# Shaping a minibinder for a Ysc84 domain protein

Our target is a Ysc84 actin-binding domain-containing protein from Hyphomicrobiales, possibly just one domain of it.

Here is its sequence: MAGPPREDRTFFRSVEGEWAGAGEIVAGKYKGTKFNCKLSGAESDGKNVMAIGGTCRVGIFSQKMEAKIHWAEGGYRGAFLDGALGKGLDVVGGNIGGGRAIFSLKRNDLNGAMLARMTAHDKMNITISVRVGEGMVPVIGLGLTRVDAVATSSIR

And here is our starting design, a helical minibinder of 68 residues: NEFEKVFSEFTEKQRKKIEKALEKAIKALKKNSTKKLKQQLVVFIFWQFLRYGPRVLILFSEVLEQLQ

The two are predicted to dock like this:
Amino acid sequence: MAGPPREDRTFFRSVEGEWAGAGEIVAGKYKGTKFNCKLSGAESDGKNVMAIGGTCRVGIFSQKMEAKIHWAEGGYRGAFLDGALGKGLDVVGGNIGGGRAIFSLKRNDLNGAMLARMTAHDKMNITISVRVGEGMVPVIGLGLTRVDAVATSSIR
Amino acid sequence: NEFEKVFSEFTEKQRKKIEKALEKAIKALKKNSTKKLKQQLVVFIFWQFLRYGPRVLILFSEVLEQLQ
Repeated sequence: MAGPPREDRTFFRSVEGEWAGAGEIVAGKYKGTKFNCKLSGAESDGKNVMAIGGTCRVGIFSQKMEAKIHWAEGGYRGAFLDGALGKGLDVVGGNIGGGRAIFSLKRNDLNGAMLARMTAHDKMNITISVRVGEGMVPVIGLGLTRVDAVATSSIR
Repeated sequence: NEFEKVFSEFTEKQRKKIEKALEKAIKALKKNSTKKLKQQLVVFIFWQFLRYGPRVLILFSEVLEQLQ
């Protein structure tokens, strides 16, 4: 099996650059609790087809976040959400198309999914869901805006 | 006990990180137990849950009881 489909590489390139935005807990007693993230997407370094990482903060608490995705054995694999990111949840599969990426996440008995959507050239939404009983429950929503160096420097 | 049993399931590197996270949570609650802090702490513990899996929540059980 060859490398990832050609169309998928377009998505990974669209993730490159600097991103910032708010995240939110969308389920449970503390639904509506917000946090902020600053993330950098990186072009492939030969081992990974995509890497994104940075820091999220809520009050006095912060957490390094990272996702590193590679192609192996005819599918997407990788590591997700480690403070040394990527050591916790494993990316065990994925599908990309139409400006969307869905990655399957697994650790022990925890199953989940990350949906990343490009809603505009400079906007990306991420939803993280976990399996609870019989269903997949969205637990985090993250709305990111590109911090475009060209846009921020348009009046230099 | 159950804490020690679950704690031993993690690598030495993971255990050090979990201890640090637990200490930070406990210190924060001792200084300040406002609704705002509790909301922030829920996010922080959820990040630990995603990072280490559901059994890490057993290690945070006393903190979670205070978030009720």

The site is built on target strands bearing the nonpolar I25, F35, V58, F61, M65, I128 and I140, with polar groups supplied by Y30, Q63, D82 and R107. The binder meets it mainly with helix 3.

Every structure and binding effect we discuss is computed, not measured. Each trial applies swaps to the best design so far, and the swapped residues are always the binder's.

## Trial 1: L41→A, F44→Y, L50→V

We begin in helix 3, where L41 and F44 rest on target F61, and the backbone of L50 hydrogen-bonds to target R107.

This variant should bind less tightly than the start. A41 and Y44 still meet F61, and V50 touches target F80, but binder K24 loses its hydrogen bond to the backbone of target I60. That loss may contribute, though we cannot single out one swap.

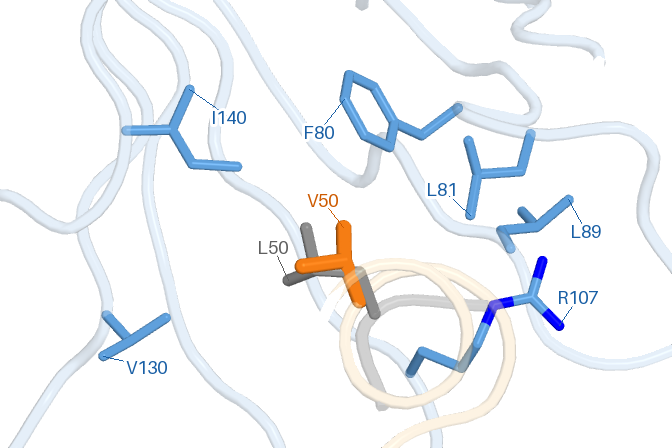
L50→V near target F80, R107 and I140, with the old side chain in gray, the new in orange and target residues in blue. Here and below, any dashes link polar atoms that lie close in one sampled model; the text follows the consensus of the predictions, so the two can differ.

## Trial 2: L37→Y, F44→W, L50→F

Here all three side chains grow. L37 and F44 start against target F61, and L50 bonds to target R107.

The prediction: strongly unfavorable. Y37 and W44 keep F61, W44 bonds to the backbone of target S62, and F50 reaches target F80, I128 and I140. Yet binder K24 lets go of I60 and F61. Perhaps the rings gain their contacts by pushing the binder out of position.

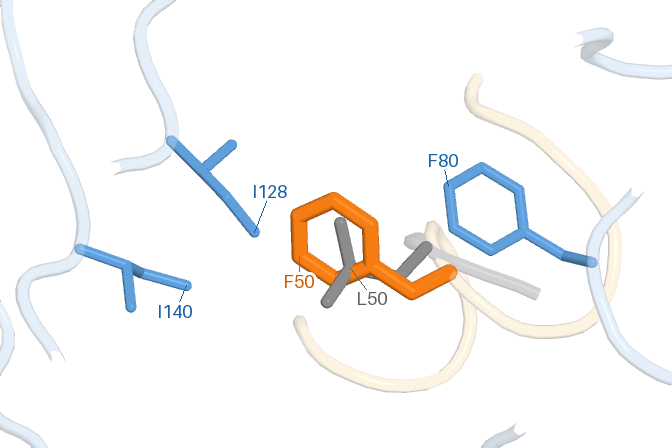
L50→F with target F80, I128 and I140, the old binder laid onto the new pose.

## Trial 3: L37→F, V42→L, Q68→A

L37 sits on target F61 and V42 on target Y30, while the terminal Q68 grazes target K29.

Put simply, these swaps are predicted to loosen the grip. F37 adds target I60, L42 keeps Y30, and A68 has no lasting partner. Binder L50 and R51 lose their backbone bonds to target R107, so the added bulk may shift the helix.

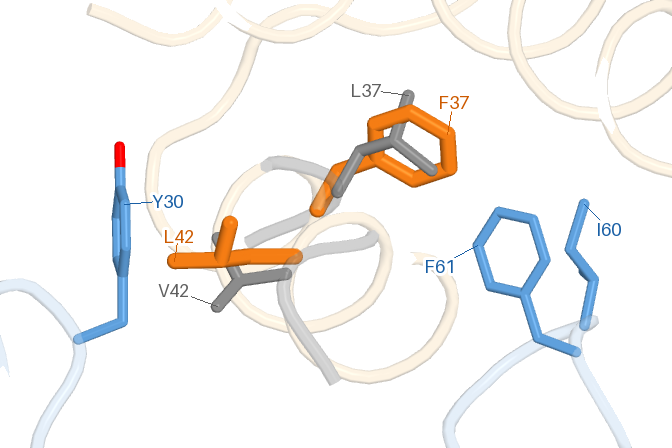
L37→F and V42→L with target Y30, I60 and F61.

## Trial 4: V43→M, G53→Q, P54→Y

V43 nestles against target T33, F35 and V58. At the turn into helix 4, G53 and P54 brush target R107 and L110.

Carrying these swaps, the binder is expected to be much weaker. M43 touches target I25, F35 and V58, while Q53 and Y54 stay peripheral. Binder F46 loses target V139, and L50 its bond to R107. Methionine may be too long, or the turn may depend on glycine and proline.

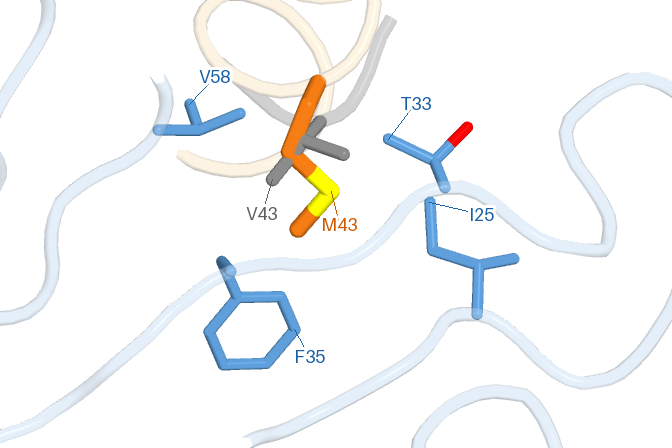
V43→M with target I25, T33, F35 and V58.

## Trial 5: Q40→Y, W47→V, Q68→E

Q40 lies on target V58 and F61, and Q68 skims target K29. W47 spreads across target F35, C56, R57, V58, S62, Q63 and M65.

This variant should bind far less tightly than the best design so far. It cannot be placed reliably, so we have no contacts to read. A likely cause is that valine covers little of the surface that tryptophan fills.

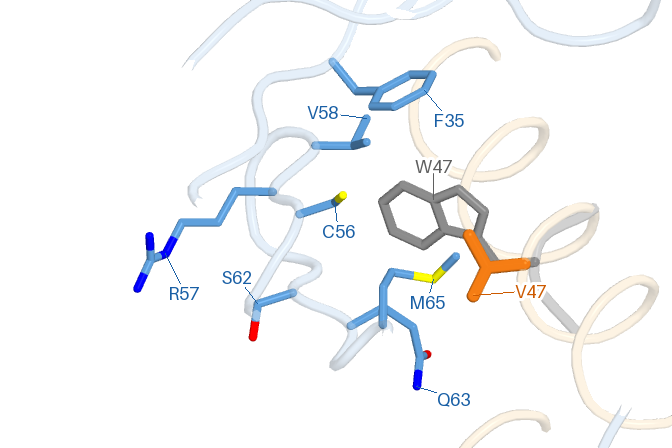
W47→V with target F35, C56, V58, Q63 and M65.

## Trial 6: V43→L, L67→S

V43 contacts target T33, F35 and V58. In helix 4, the backbone of L67 bonds to target Y30.

The computed effect is unfavorable. L43 adds target I25 and S67 keeps the backbone bond, but binder L50 and R51 lose their bonds to target R107. Even one extra carbon at position 43 may lift the helix.

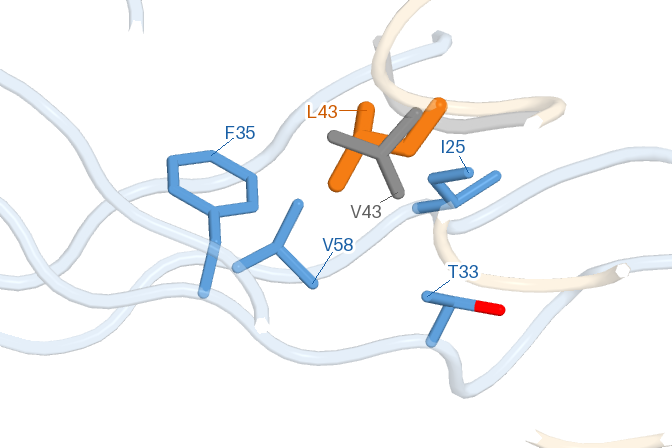
V43→L with target I25, T33, F35 and V58.

## Trial 7: W47→L, F49→Y, Y52→F

W47 covers the patch around target F35 and M65, F49 leans on target L110, and Y52 just reaches target R107.

In short, we expect this binder to stick less tightly. Y49 keeps L110 and F52 gains a backbone bond to R107, but L47 retains only target Q63. Uncovering that patch probably outweighs the gains.

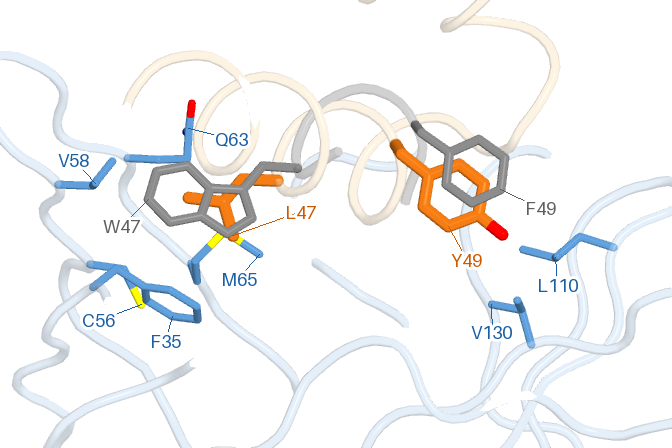
W47→L and F49→Y with target F35, Q63, M65 and L110.

## Trial 8: K24→V, F44→D

K24, in helix 2, bonds to the backbone of target I60, and both K24 and F44 press on target F61.

With this pair, predicted binding is much weaker, and no dependable arrangement emerges. Aspartate would put a charge against a nonpolar ring, a plausible cause because charged groups are costly to remove from water.

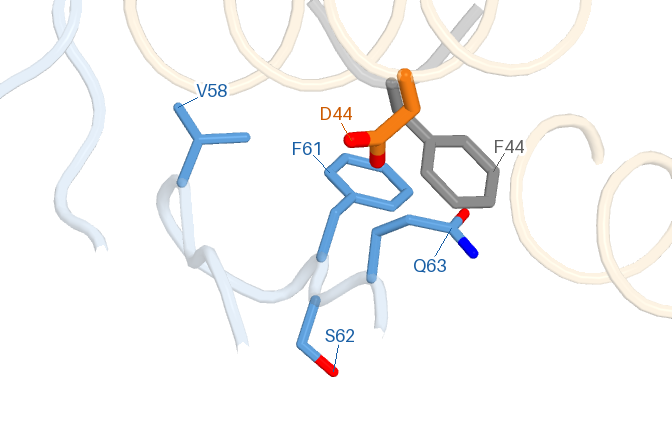
F44→D with target V58, F61, S62 and Q63, the variant laid onto the earlier design's pose.

## Trial 9: F44→R, Q48→R

F44 meets target F61, and one helical turn along, Q48 hydrogen-bonds to target Q63.

The double arginine variant should bind far less tightly, and its position is uncertain. Two long, positive side chains may disrupt both the aromatic packing and the neighboring hydrogen bond.

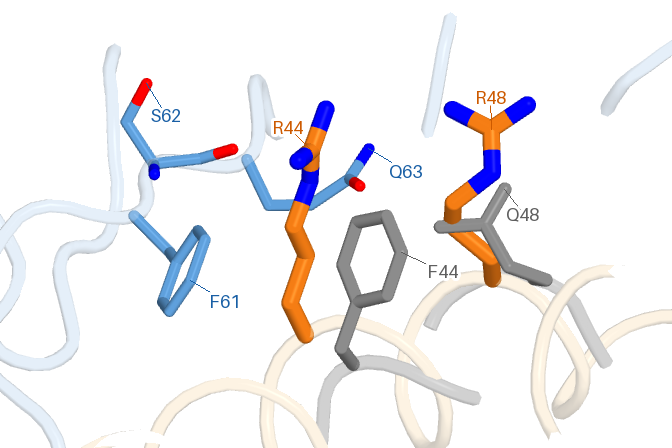
F44→R and Q48→R with target F61, S62 and Q63.

## Trial 10: Q39→I, G53→R

Q39 makes only glancing contact with target Y30 and T33, as G53 does with target R107.

The modelled verdict: strongly unfavorable, with no trustworthy placement. Such faint contacts do not explain it. Trial 4 also replaces G53, so the loop may need glycine's backbone freedom.

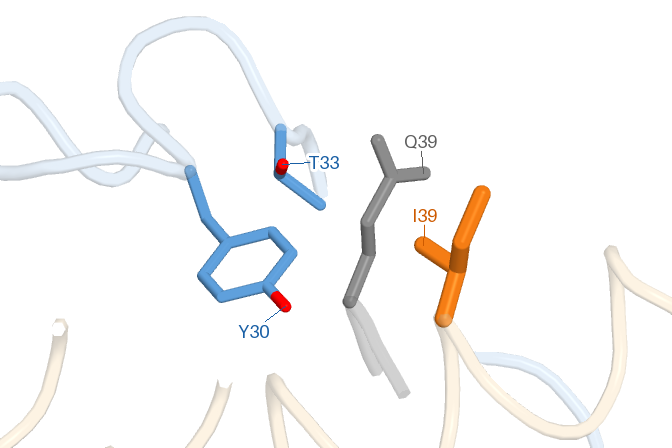
Q39→I with target Y30 and T33.

## Trial 11: A28→L, V43→F

A28, in helix 2, tucks against target F61, and V43 against target T33, F35 and V58.

Put simply, the binder is predicted to stick far less tightly. No convincing complex forms. Both positions probably lie too close to the target to take larger side chains, and the start remains our best design so far.

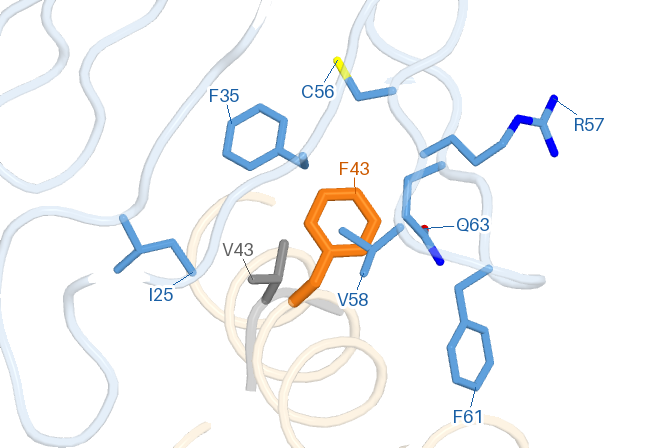
V43→F with target I25, F35, V58 and F61.

## Trial 12: K17→F, K24→V, L50→M

In helix 2, K17 grazes target D82, and K24 engages target I60 and F61. L50 bonds to target R107.

Carrying these swaps, the binder is expected to be weaker. F17 only brushes target Q63, and M50 finds target L89 and I128. V24 keeps F61, but its side chain cannot hydrogen-bond to I60, and binder R51 loses its bond to R107. Those polar losses may account for the drop.

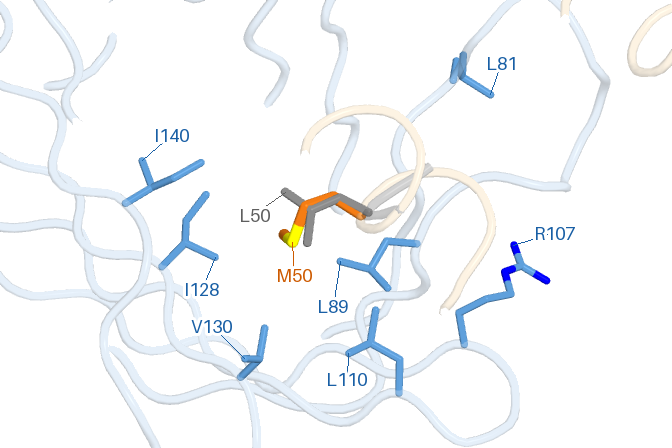
L50→M with target L89, R107, I128 and I140.

## Trial 13: K35→E, Q39→K, F46→V

Along helix 3, K35 has no regular partner, Q39 skims target Y30 and T33, and F46 lies on target I25, V139 and I140.

This variant should bind more tightly, and we carry all three swaps forward. E35 hydrogen-bonds to Y30, while K39 lies against Y30 and T33. V46 keeps I25 and I140, and binder L50 now settles on target I128 and I140. The smaller valine may let the helix sit closer, though the new hold on Y30 could matter as much.

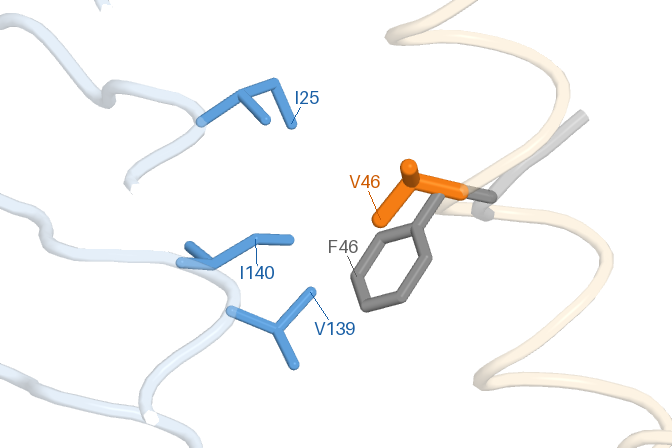
F46→V with target I25, V139 and I140.

## Trial 14: R15→Q, L41→V

R15, in helix 2, makes no sustained target contact, and L41 touches target F61.

The prediction: essentially no effect, so we keep neither swap. Q15 stays off the interface and V41 still meets F61. Binder W47 gains F61 as L37 loses it, and K17 loses a salt bridge to target D82. Position 41 seems to tolerate a slightly smaller nonpolar group.

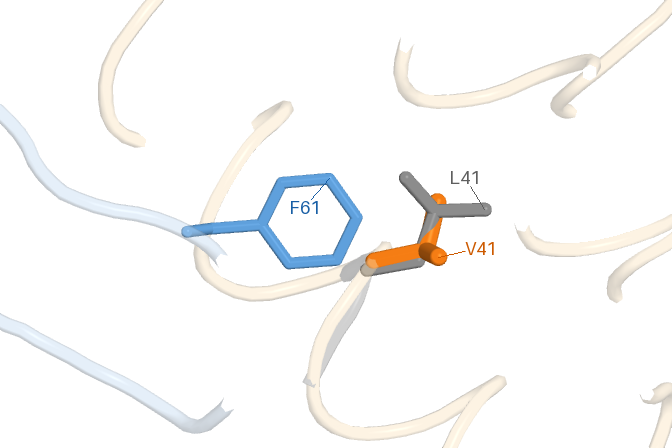
L41→V with target F61.

## Trial 15: Q14→E, F49→Y

Q14, in helix 2, bonds to the backbone of target K87, and F49 rests on target L110 and V130.

Simply put, the binder should stick about as before, and the best design so far stands. E14 forms a salt bridge with target R107, and Y49 keeps both partners. We appear to trade one polar contact for another while preserving the ring's packing.

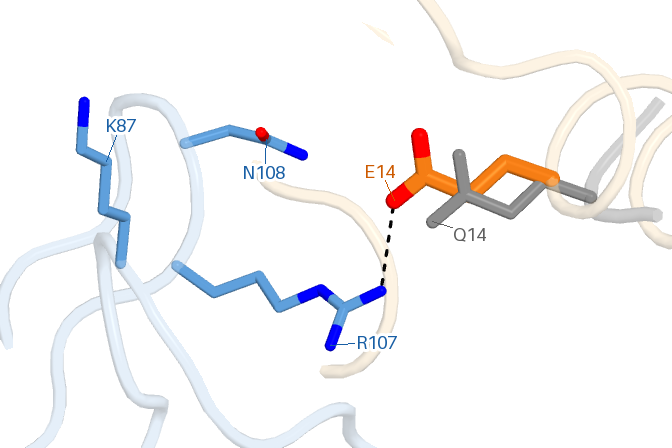
Q14→E with target K87, R107 and N108.

## Trial 16: L41→A, R51→Y

L41 touches target F61. R51 lies along target Q63 and L81 and forms a salt bridge with target D82.

With these swaps, we expect a weaker binder. A41 keeps F61, and Y51 meets target M65 and D82 and bonds to the backbone of target K64. But D82 loses its salt bridges to both R51 and binder K17. Trial 14 tolerates the K17 loss, so suspicion falls on removing the arginine, or on alanine being too small.

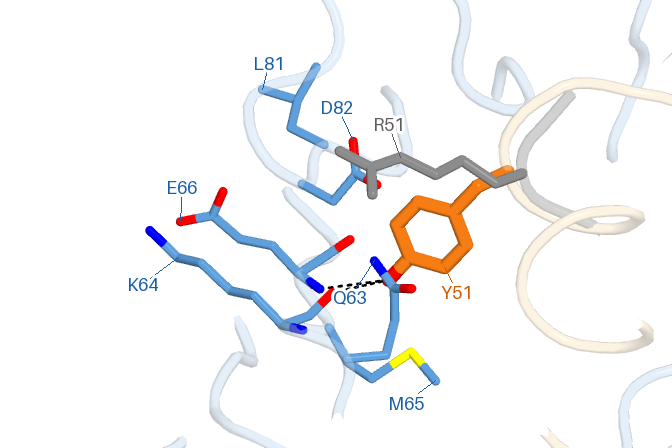
R51→Y with target Q63, K64, M65, L81 and D82.

## Trial 17: V43→K, W47→Y

V43 and W47 sit a turn apart and share target F35 and V58.

This variant should bind far less tightly than the best design so far, and we get no reliable picture of the complex. Lysine probably brings charge and length into a snug nonpolar spot, while tyrosine offers less surface than tryptophan.

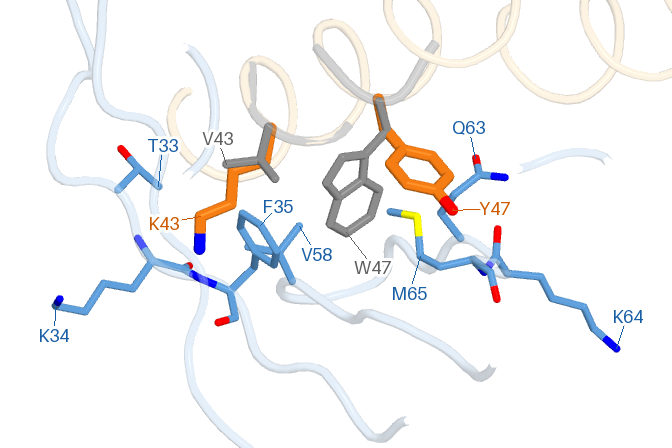
W47→Y and V43→K with target T33, F35, V58 and M65, the variant laid onto the earlier design's pose.

## Trial 18: V42→A, Y52→F

V42 leans on target Y30, and Y52 lightly touches target R107 and N108.

The computed effect is favorable, and we keep both swaps. A42 still meets Y30, and F52 only grazes R107. Binder K38 now joins in on Y30, W47 reaches target F61, and R51 hydrogen-bonds to target Q63. Alanine may make room around Y30, but neither swap is tested alone.

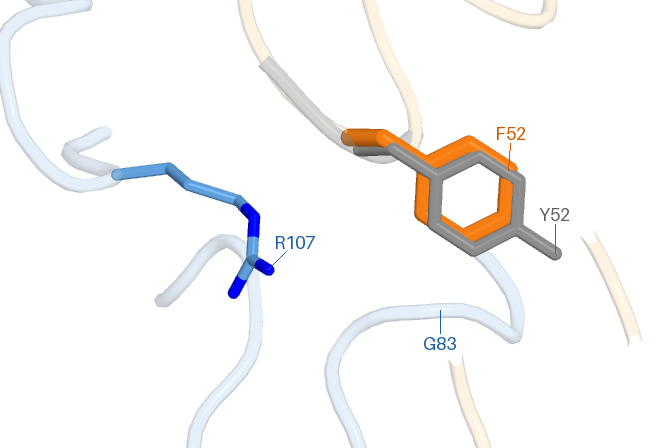
Y52→F with target G83 and R107.

## What this target wants

The overall best design comes from trial 18. It carries K35→E, Q39→K, V42→A, F46→V and Y52→F, has a confidently modelled interface, and is predicted to bind far better than the start.

Here is its sequence: NEFEKVFSEFTEKQRKKIEKALEKAIKALKKNSTEKLKKQLAVFIVWQFLRFGPRVLILFSEVLEQLQ

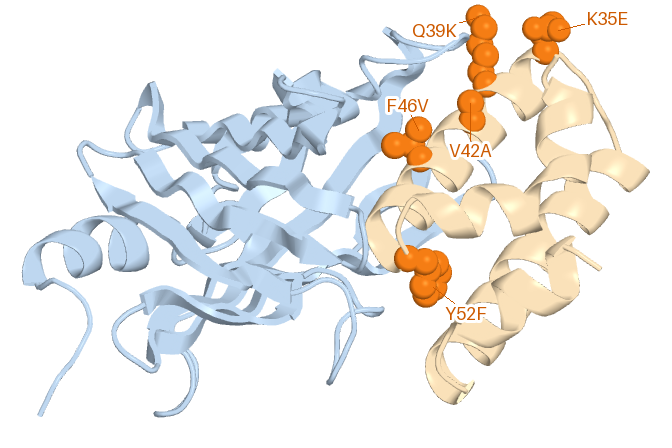
The whole final complex, with the target pale blue, the binder pale orange and side chains that differ from the start as orange spheres.

Because the swaps come in groups, our lessons for single positions are inferences. The predictions favor a close-fitting helix 3, with tryptophan at binder position 47 spanning target F35, V58 and M65, and a compact valine at 43 beside it. They favor small nonpolar side chains at 42 and 46, leucine at 50 against target I128 and I140, and an aromatic ring at 49 on target L110.

Around target F61, they favor a nonpolar cradle of binder A28, L37, L41 and F44. At the edges they favor matched polar partners: binder E35 and K39 at target Y30, K24 at the backbone of target I60, Q48 at target Q63, and R51 at target D82.

They disfavor designs that enlarge position 43, shrink 47, put charge at 43 or 44, or replace G53. Extra bulk often brings new contacts here without improving predicted binding, while both improvements include a side chain made smaller.